Side-chain substitutions in an antibody Fv against a bacterial monooxygenase

The target is a bacterial antibiotic biosynthesis monooxygenase, or possibly one domain of it. The site is a largely helical surface together with the strand that follows it.

Target sequence: MISVVATITAREGGLPELLEHINDNLPSVRAEHGCIEYLPMVDAESGMAAQVNDSNVVIMLEKWETMEALHDHAIAPHMLDYREKVKDIVQSVSLKVLEPA

Starting Fv: VH: QVQLQQSGPRLVRPSQTLSLTCAISGDSISASRAFYSWIRQSPSRGLEWLGRTLYTGKWYNDYAVSVKSRITVNPDTSRNQFTLQLNSVTPEDTALYYCAREKWDYDGDKYTLKFYWGQGTLVTVSS VL: QSALTQPASVSGSPGQSITISCTGTSSDVEYLGFVNWYQQHPDKAPKVLLYEVSQRPSGVSSRFSGSKSGNTASLTISGLQAEDQADYHCSSDGFIEIMVFGGGTKLTVL

Binder residues carry the prefix H: for the heavy chain or L: for the light chain and are numbered sequentially along each chain. Unprefixed residues, such as histidine H71, belong to the target. The helical part of the site runs from E68 to K87, with nonpolar I75, P77 and L80 set among charged residues, and the strand runs from Q91 to L95. Every structure and effect reported here is computed, not measured.

Design 1. H:Y60L/L:E30N/L:F95V gives a large predicted loss against the starting Fv. Originally, H:Y60 in CDR-H2 covers P77 and L80 and hydrogen-bonds to D81 and the P77 backbone, while L:F95 in CDR-L3 lies against R83, V86, V90 and V93. L:E30 only grazes S92. The variant cannot be placed reliably, but smaller aliphatic side chains plausibly cover less than the rings do.

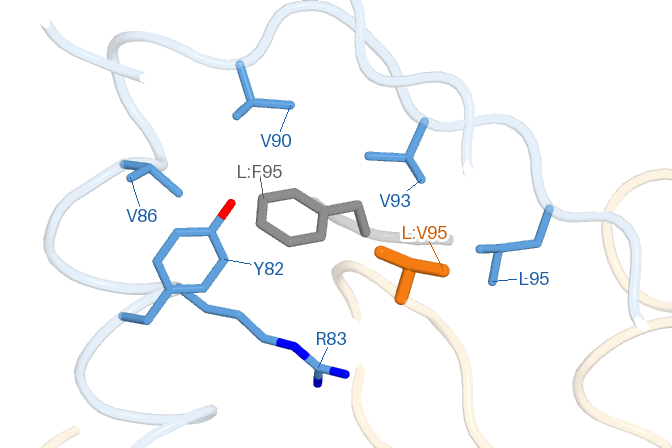
L:F95V is shown near R83, V86, V90 and V93, with the old side chain gray, the new one orange and target residues blue. Here and below, any dashes link polar atoms that lie close in one sampled model; the text goes by what most predictions agree on, which may be fewer bonds.

Design 2. H:T56N/H:Y60H/L:I98P is predicted to be deleterious. H:T56 originally rests on P77, and L:I98 just reaches R83. Histidine may fall short of the tyrosine's partners, or proline may distort CDR-L3, though the new contacts are too uncertain to tell.

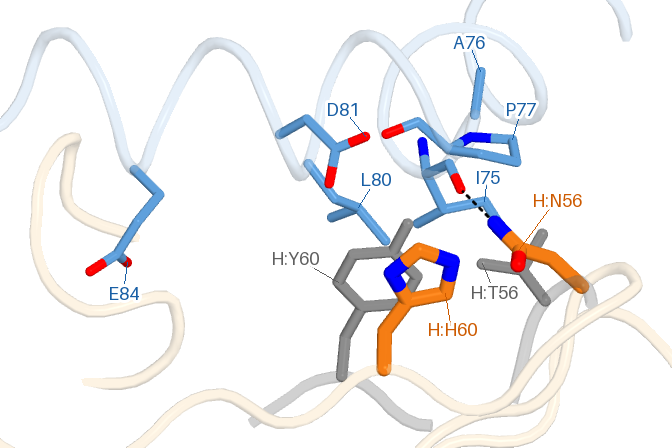
H:Y60H and H:T56N appear beside I75, P77, L80 and D81.

Design 3. With H:R33K/H:Y106L/H:Y111Q, predicted binding is reduced. H:R33 in CDR-H1 forms salt bridges with E68 and D72. In CDR-H3, H:Y106 meets E68, and H:Y111 meets M67 and H71. Lysine keeps the charge but may span the two acids less well, and both rings are removed. No dependable structure separates these possibilities.

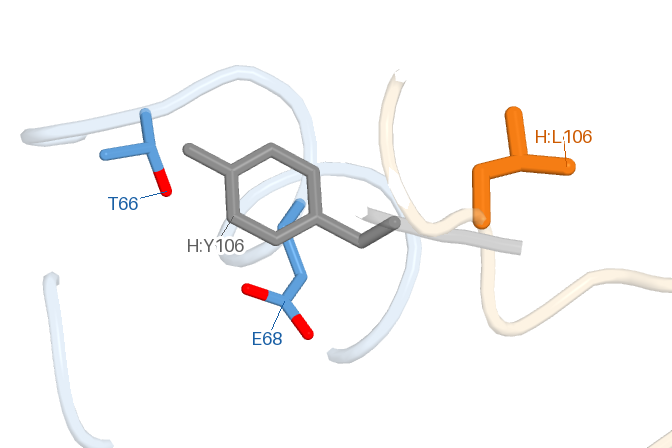
H:Y106L is overlaid on the earlier pose, near T66 and E68.

Design 4. H:T56V/H:Y106I/L:I98N is predicted to be severely damaging. It removes a hydroxyl beside P77 and the ring against E68, and makes a marginal neighbor of R83 polar. The variant's position is uncertain, so contacts cannot identify the cause.

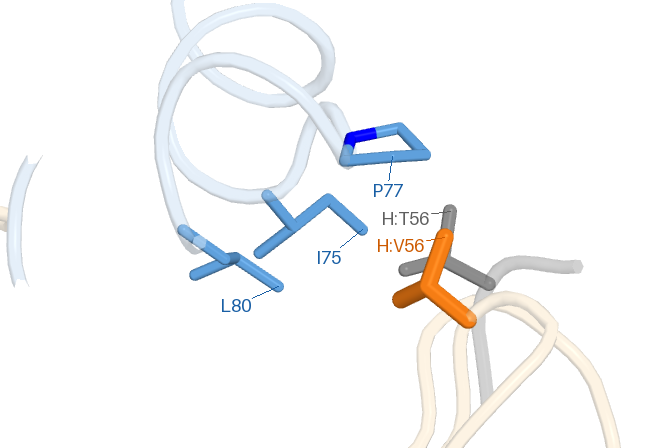
H:T56V is drawn with I75, P77 and L80.

Design 5. A predicted loss follows L:F34M/L:I98E. L:F34 in CDR-L1 lies against H71, and flexible methionine may be a poorer partner for that flat ring. Glutamate could in principle pair with R83, but no trustworthy model shows it doing so.

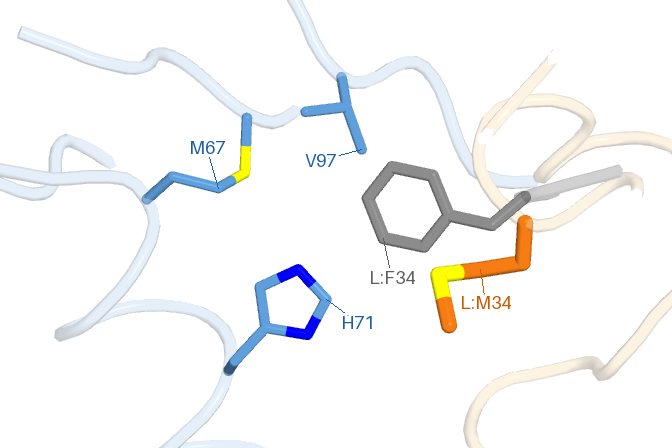
L:F34M is superimposed on the earlier pose, with M67, H71 and V97.

Design 6. H:F35R/L:F34T/L:F95M sharply reduces predicted binding. The replaced phenylalanines contact I75, H71 and the patch around V90, respectively. Although the new arrangement is unresolved, lost aromatic packing and a charge beside nonpolar I75 are both likely costs.

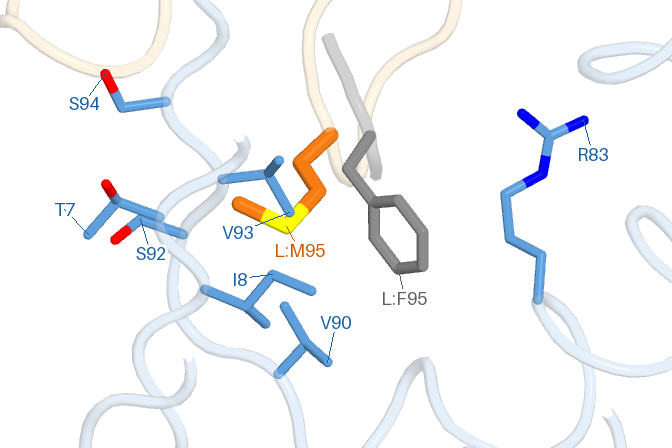
L:F95M is laid onto the earlier pose, near R83, V90 and V93.

Design 7. For H:F35R/H:Y111M/L:E30Q, the predicted loss is large. Arginine again replaces the CDR-H1 ring on I75, methionine replaces the ring on M67 and H71, and a charge near S92 disappears. No reliable complex emerges, but the recurrence of H:F35R casts suspicion on it.

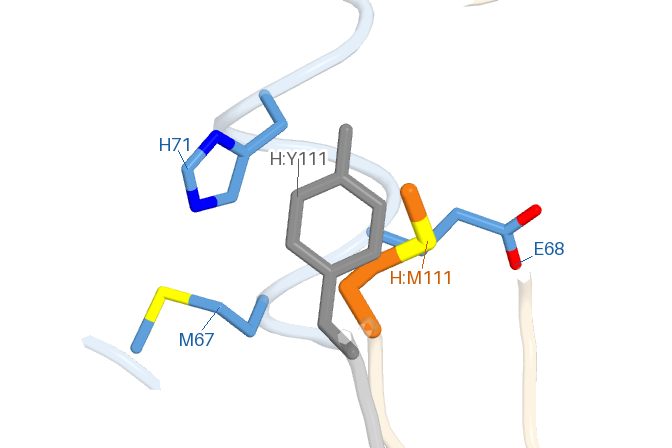
H:Y111M is overlaid on the earlier pose, beside M67, E68 and H71.

Design 8. H:F35L/L:S27Y is predicted to be strongly deleterious. Leucine keeps the partner of I75 nonpolar, so hydrophobicity alone may be insufficient there. Alternatively, tyrosine may fit poorly where L:S27 skims Q91 and S92. The modelled placement is too doubtful to decide.

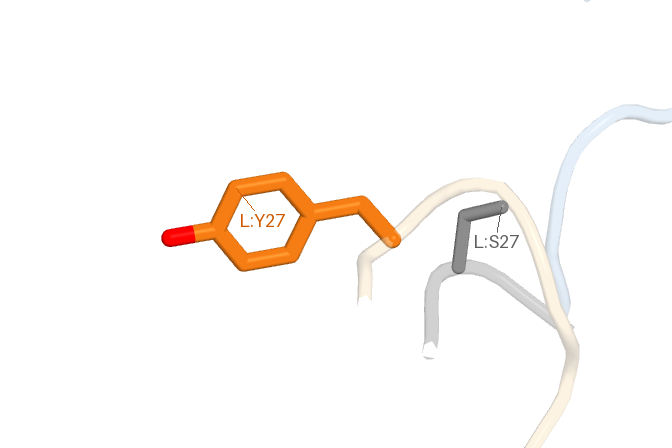
L:S27Y is shown with no target residue near enough to draw.

Design 9. H:Y60N/H:Y106T/L:F95R brings a large predicted loss. Small polar residues replace the rings over P77, L80 and E68. Arginine, meanwhile, seems ill suited to a patch of valines bordered by positive R83, although its actual contacts cannot be assigned.

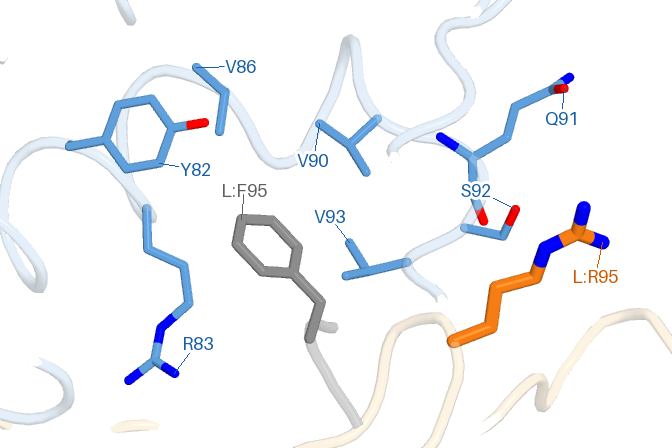
L:F95R is placed on the earlier pose, among R83, V86, V90 and V93.

Design 10. Predicted binding is reduced by H:Y111W/L:E30S/L:F95Y. Both aromatic positions stay aromatic, but tryptophan adds bulk near H71 and tyrosine adds a hydroxyl near the valines. Either could be unwelcome, and the geometry is unsettled. The starting Fv remains the best design so far.

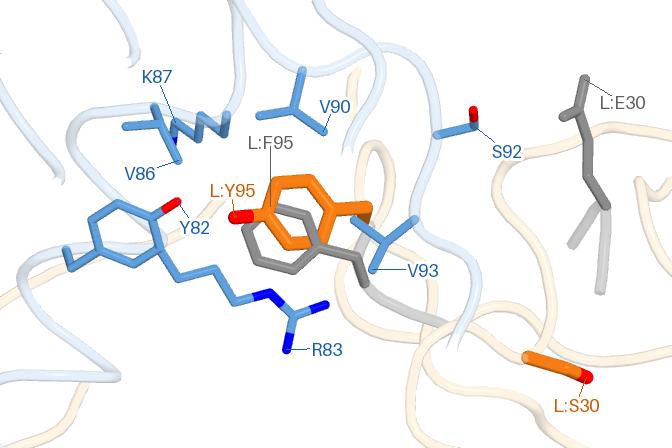
L:F95Y and L:E30S appear with R83, V86, V90, S92 and V93.

Design 11. H:T56N/H:G57E/H:Y111F gives a large predicted gain. H:N56 keeps the contact with P77 and adds a hydrogen bond to the I75 backbone. H:E57 also leans on P77, where glycine makes no lasting contact. H:F111 retains H71 but leaves M67. A closer fit of CDR-H2 around the proline is a reasonable explanation, though no substitution is isolated and H:T56N also occurs in design 2. All three are carried forward in the new best design so far.

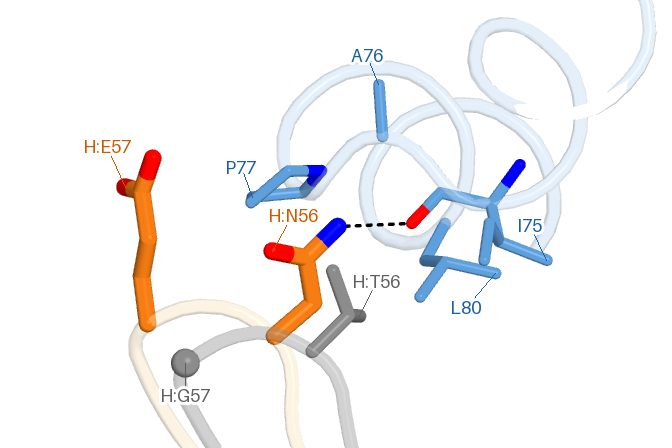
H:T56N and H:G57E are drawn beside I75, A76, P77 and L80.

Design 12. Relative to design 11, H:K58R/H:W104Y is predicted to be damaging. Arginine forms a salt bridge with D81, which lysine only brushes. In CDR-H3, however, H:W104 spans H71 and I75, whereas tyrosine reaches only H71. The lost breadth of the indole ring may outweigh the new charge pair.

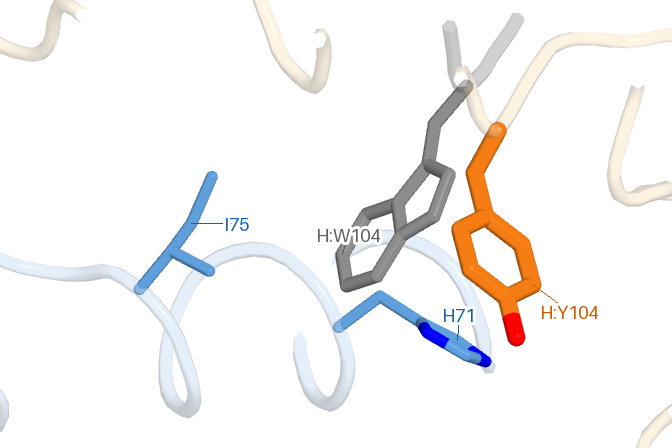
H:W104Y is shown with H71 and I75.

Design 13. H:Y60F/L:L32F is predicted to be beneficial. In design 11, H:Y60 covers P77 and L80 without its original hydrogen bonds, and phenylalanine preserves that packing, so the hydroxyl appears dispensable. In CDR-L1, L:F32 reaches target L95, whereas leucine has no consistent partner. Either change may supply the gain, and both are kept, making this the best design so far.

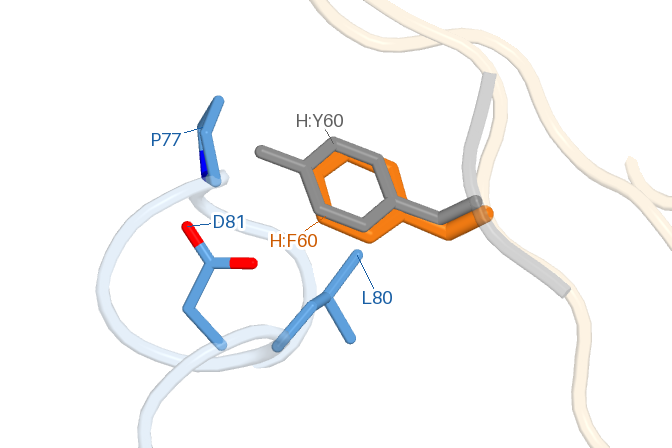
H:Y60F is shown with P77, L80 and D81.

Design 14. H:W104F/L:V29A produces a predicted loss against design 13. Phenylalanine holds H71 but gives up I75, while neither L:V29 nor its replacement steadily touches the target. Elsewhere, H:Y106 shifts its hydrogen bond from H71 to E68, and H:L54 leaves L80. A smaller ring may therefore alter how neighboring loops sit.

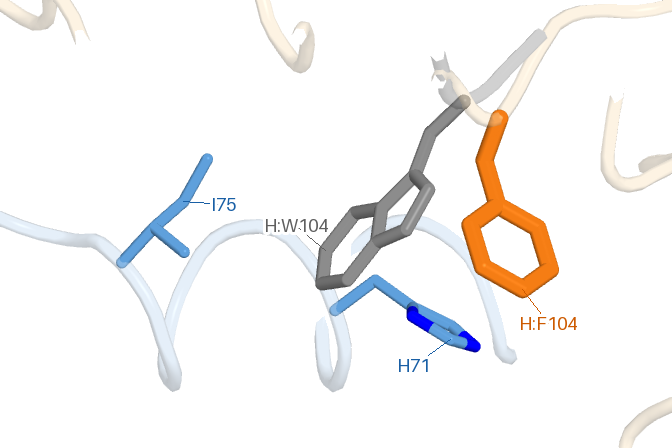
H:W104F appears beside H71 and I75.

Design 15. With H:F60H/H:E102D/H:W104F, predicted binding is greatly reduced. Histidine still meets P77 and L80, but is a more polar partner for them. Neither acid at H:102 engages the target consistently. The contact of H:104 with I75 is lost again, as is the salt bridge from H:R33 to E68, and these costs may add together.

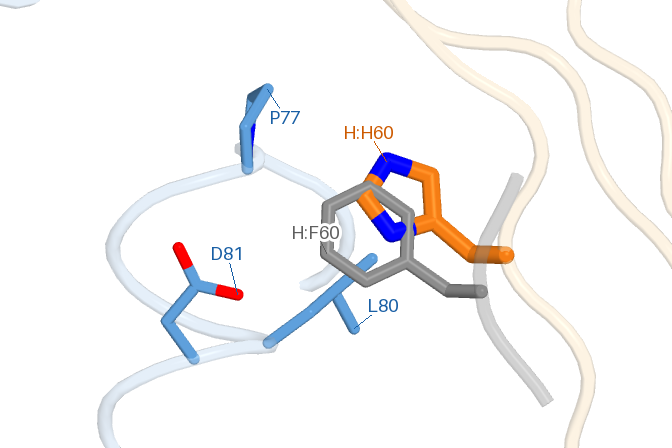
H:F60H is drawn with P77, L80 and D81.

Design 16. H:W104Y/H:F111L/L:Y31A is predicted to be deleterious. H:L111 touches M67 and E68 as well as H71, but H:Y104 misses I75, and alanine removes the contact of L:Y31 with V93. H:Y106 also releases H71. Wider contact at one position apparently fails to offset lost aromatic packing at others.

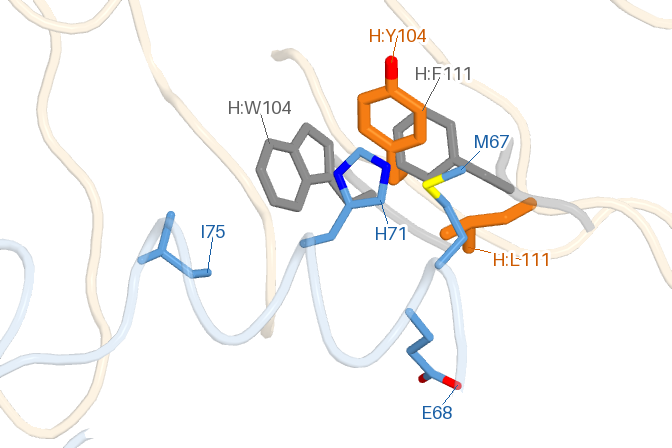
H:F111L and H:W104Y appear with M67, E68, H71 and I75.

Design 17. A large predicted loss accompanies H:L54F/H:W104H. Phenylalanine in CDR-H2 contacts L80 just as leucine does, while histidine holds neither H71 nor I75. This points toward the missing tryptophan, although added bulk at H:54 may contribute.

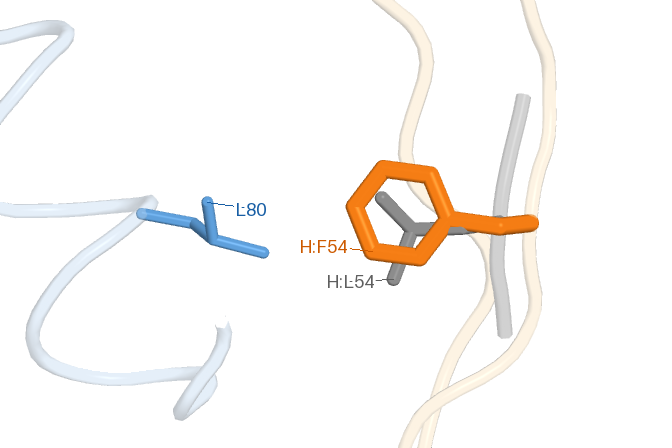
H:L54F is shown beside L80.

Design 18. H:N56T/H:F60Y/H:W104F is predicted to be highly damaging. The restored threonine keeps the hydrogen bond to the I75 backbone, so that bond does not require asparagine. The restored tyrosine bonds to D81, but the salt bridge that H:K58 makes with D81 in design 13 disappears. H:F104 again misses I75, and H:Y106 loses its bond to H71. The contacts do not clearly explain the size of the loss.

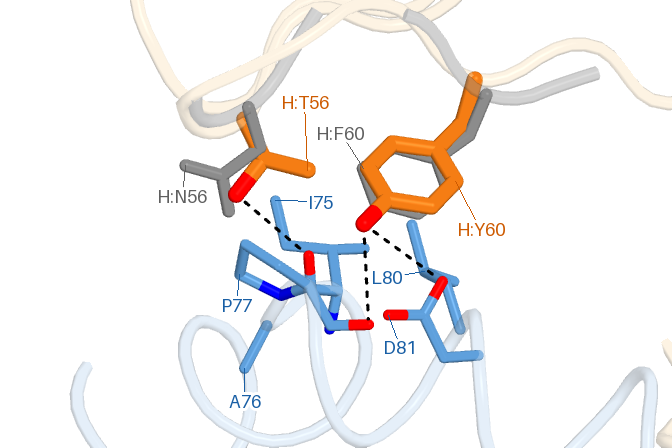
H:F60Y and H:N56T are drawn with I75, P77, L80 and D81.

The best design overall is design 13, which carries H:T56N/H:G57E/H:Y60F/H:Y111F/L:L32F. Its predicted binding is greatly improved over the start, and its interface is modelled with moderate confidence.

Final Fv: VH: QVQLQQSGPRLVRPSQTLSLTCAISGDSISASRAFYSWIRQSPSRGLEWLGRTLYNEKWFNDYAVSVKSRITVNPDTSRNQFTLQLNSVTPEDTALYYCAREKWDYDGDKFTLKFYWGQGTLVTVSS VL: QSALTQPASVSGSPGQSITISCTGTSSDVEYFGFVNWYQQHPDKAPKVLLYEVSQRPSGVSSRFSGSKSGNTASLTISGLQAEDQADYHCSSDGFIEIMVFGGGTKLTVL

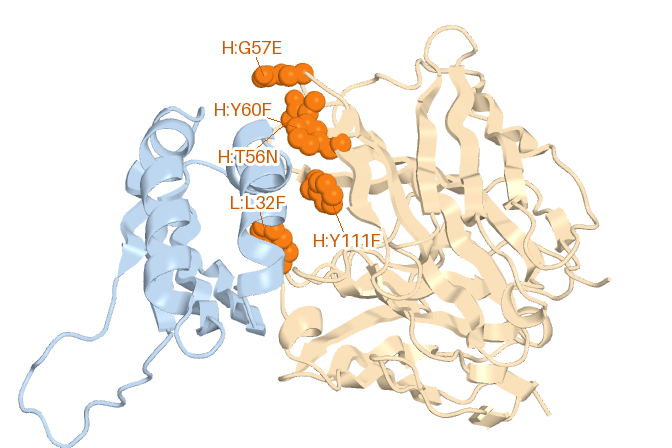
The final complex is shown with the target pale blue, the binder pale orange and side chains that differ from the start as orange spheres.

For this target, the predictions favor a broad aromatic surface supported by positive charges facing the helical acids. Since every design changes several residues, individual preferences remain inferences. Around H71 and I75, they favor tryptophan at H:104, the only residue tried there that spans both, alongside H:F35, H:Y106, H:F111 and L:F34. Around P77 and L80, they favor H:L54, a nonpolar ring at H:60, and H:N56 with H:E57 for backbone hydrogen bonding and contact with the proline. Toward the strand, they favor L:F95 on the valine patch, L:Y31 on V93 and L:F32 on target L95. H:R33 pairs with E68 and D72, and H:K58 with D81.

The predictions disfavor smaller rings at H:104, replacement of H:F35 or L:F95, and aliphatic or small polar residues at H:60 and H:106. A new salt bridge or hydrogen bond is not expected to help when it comes with a loss of this aromatic coverage.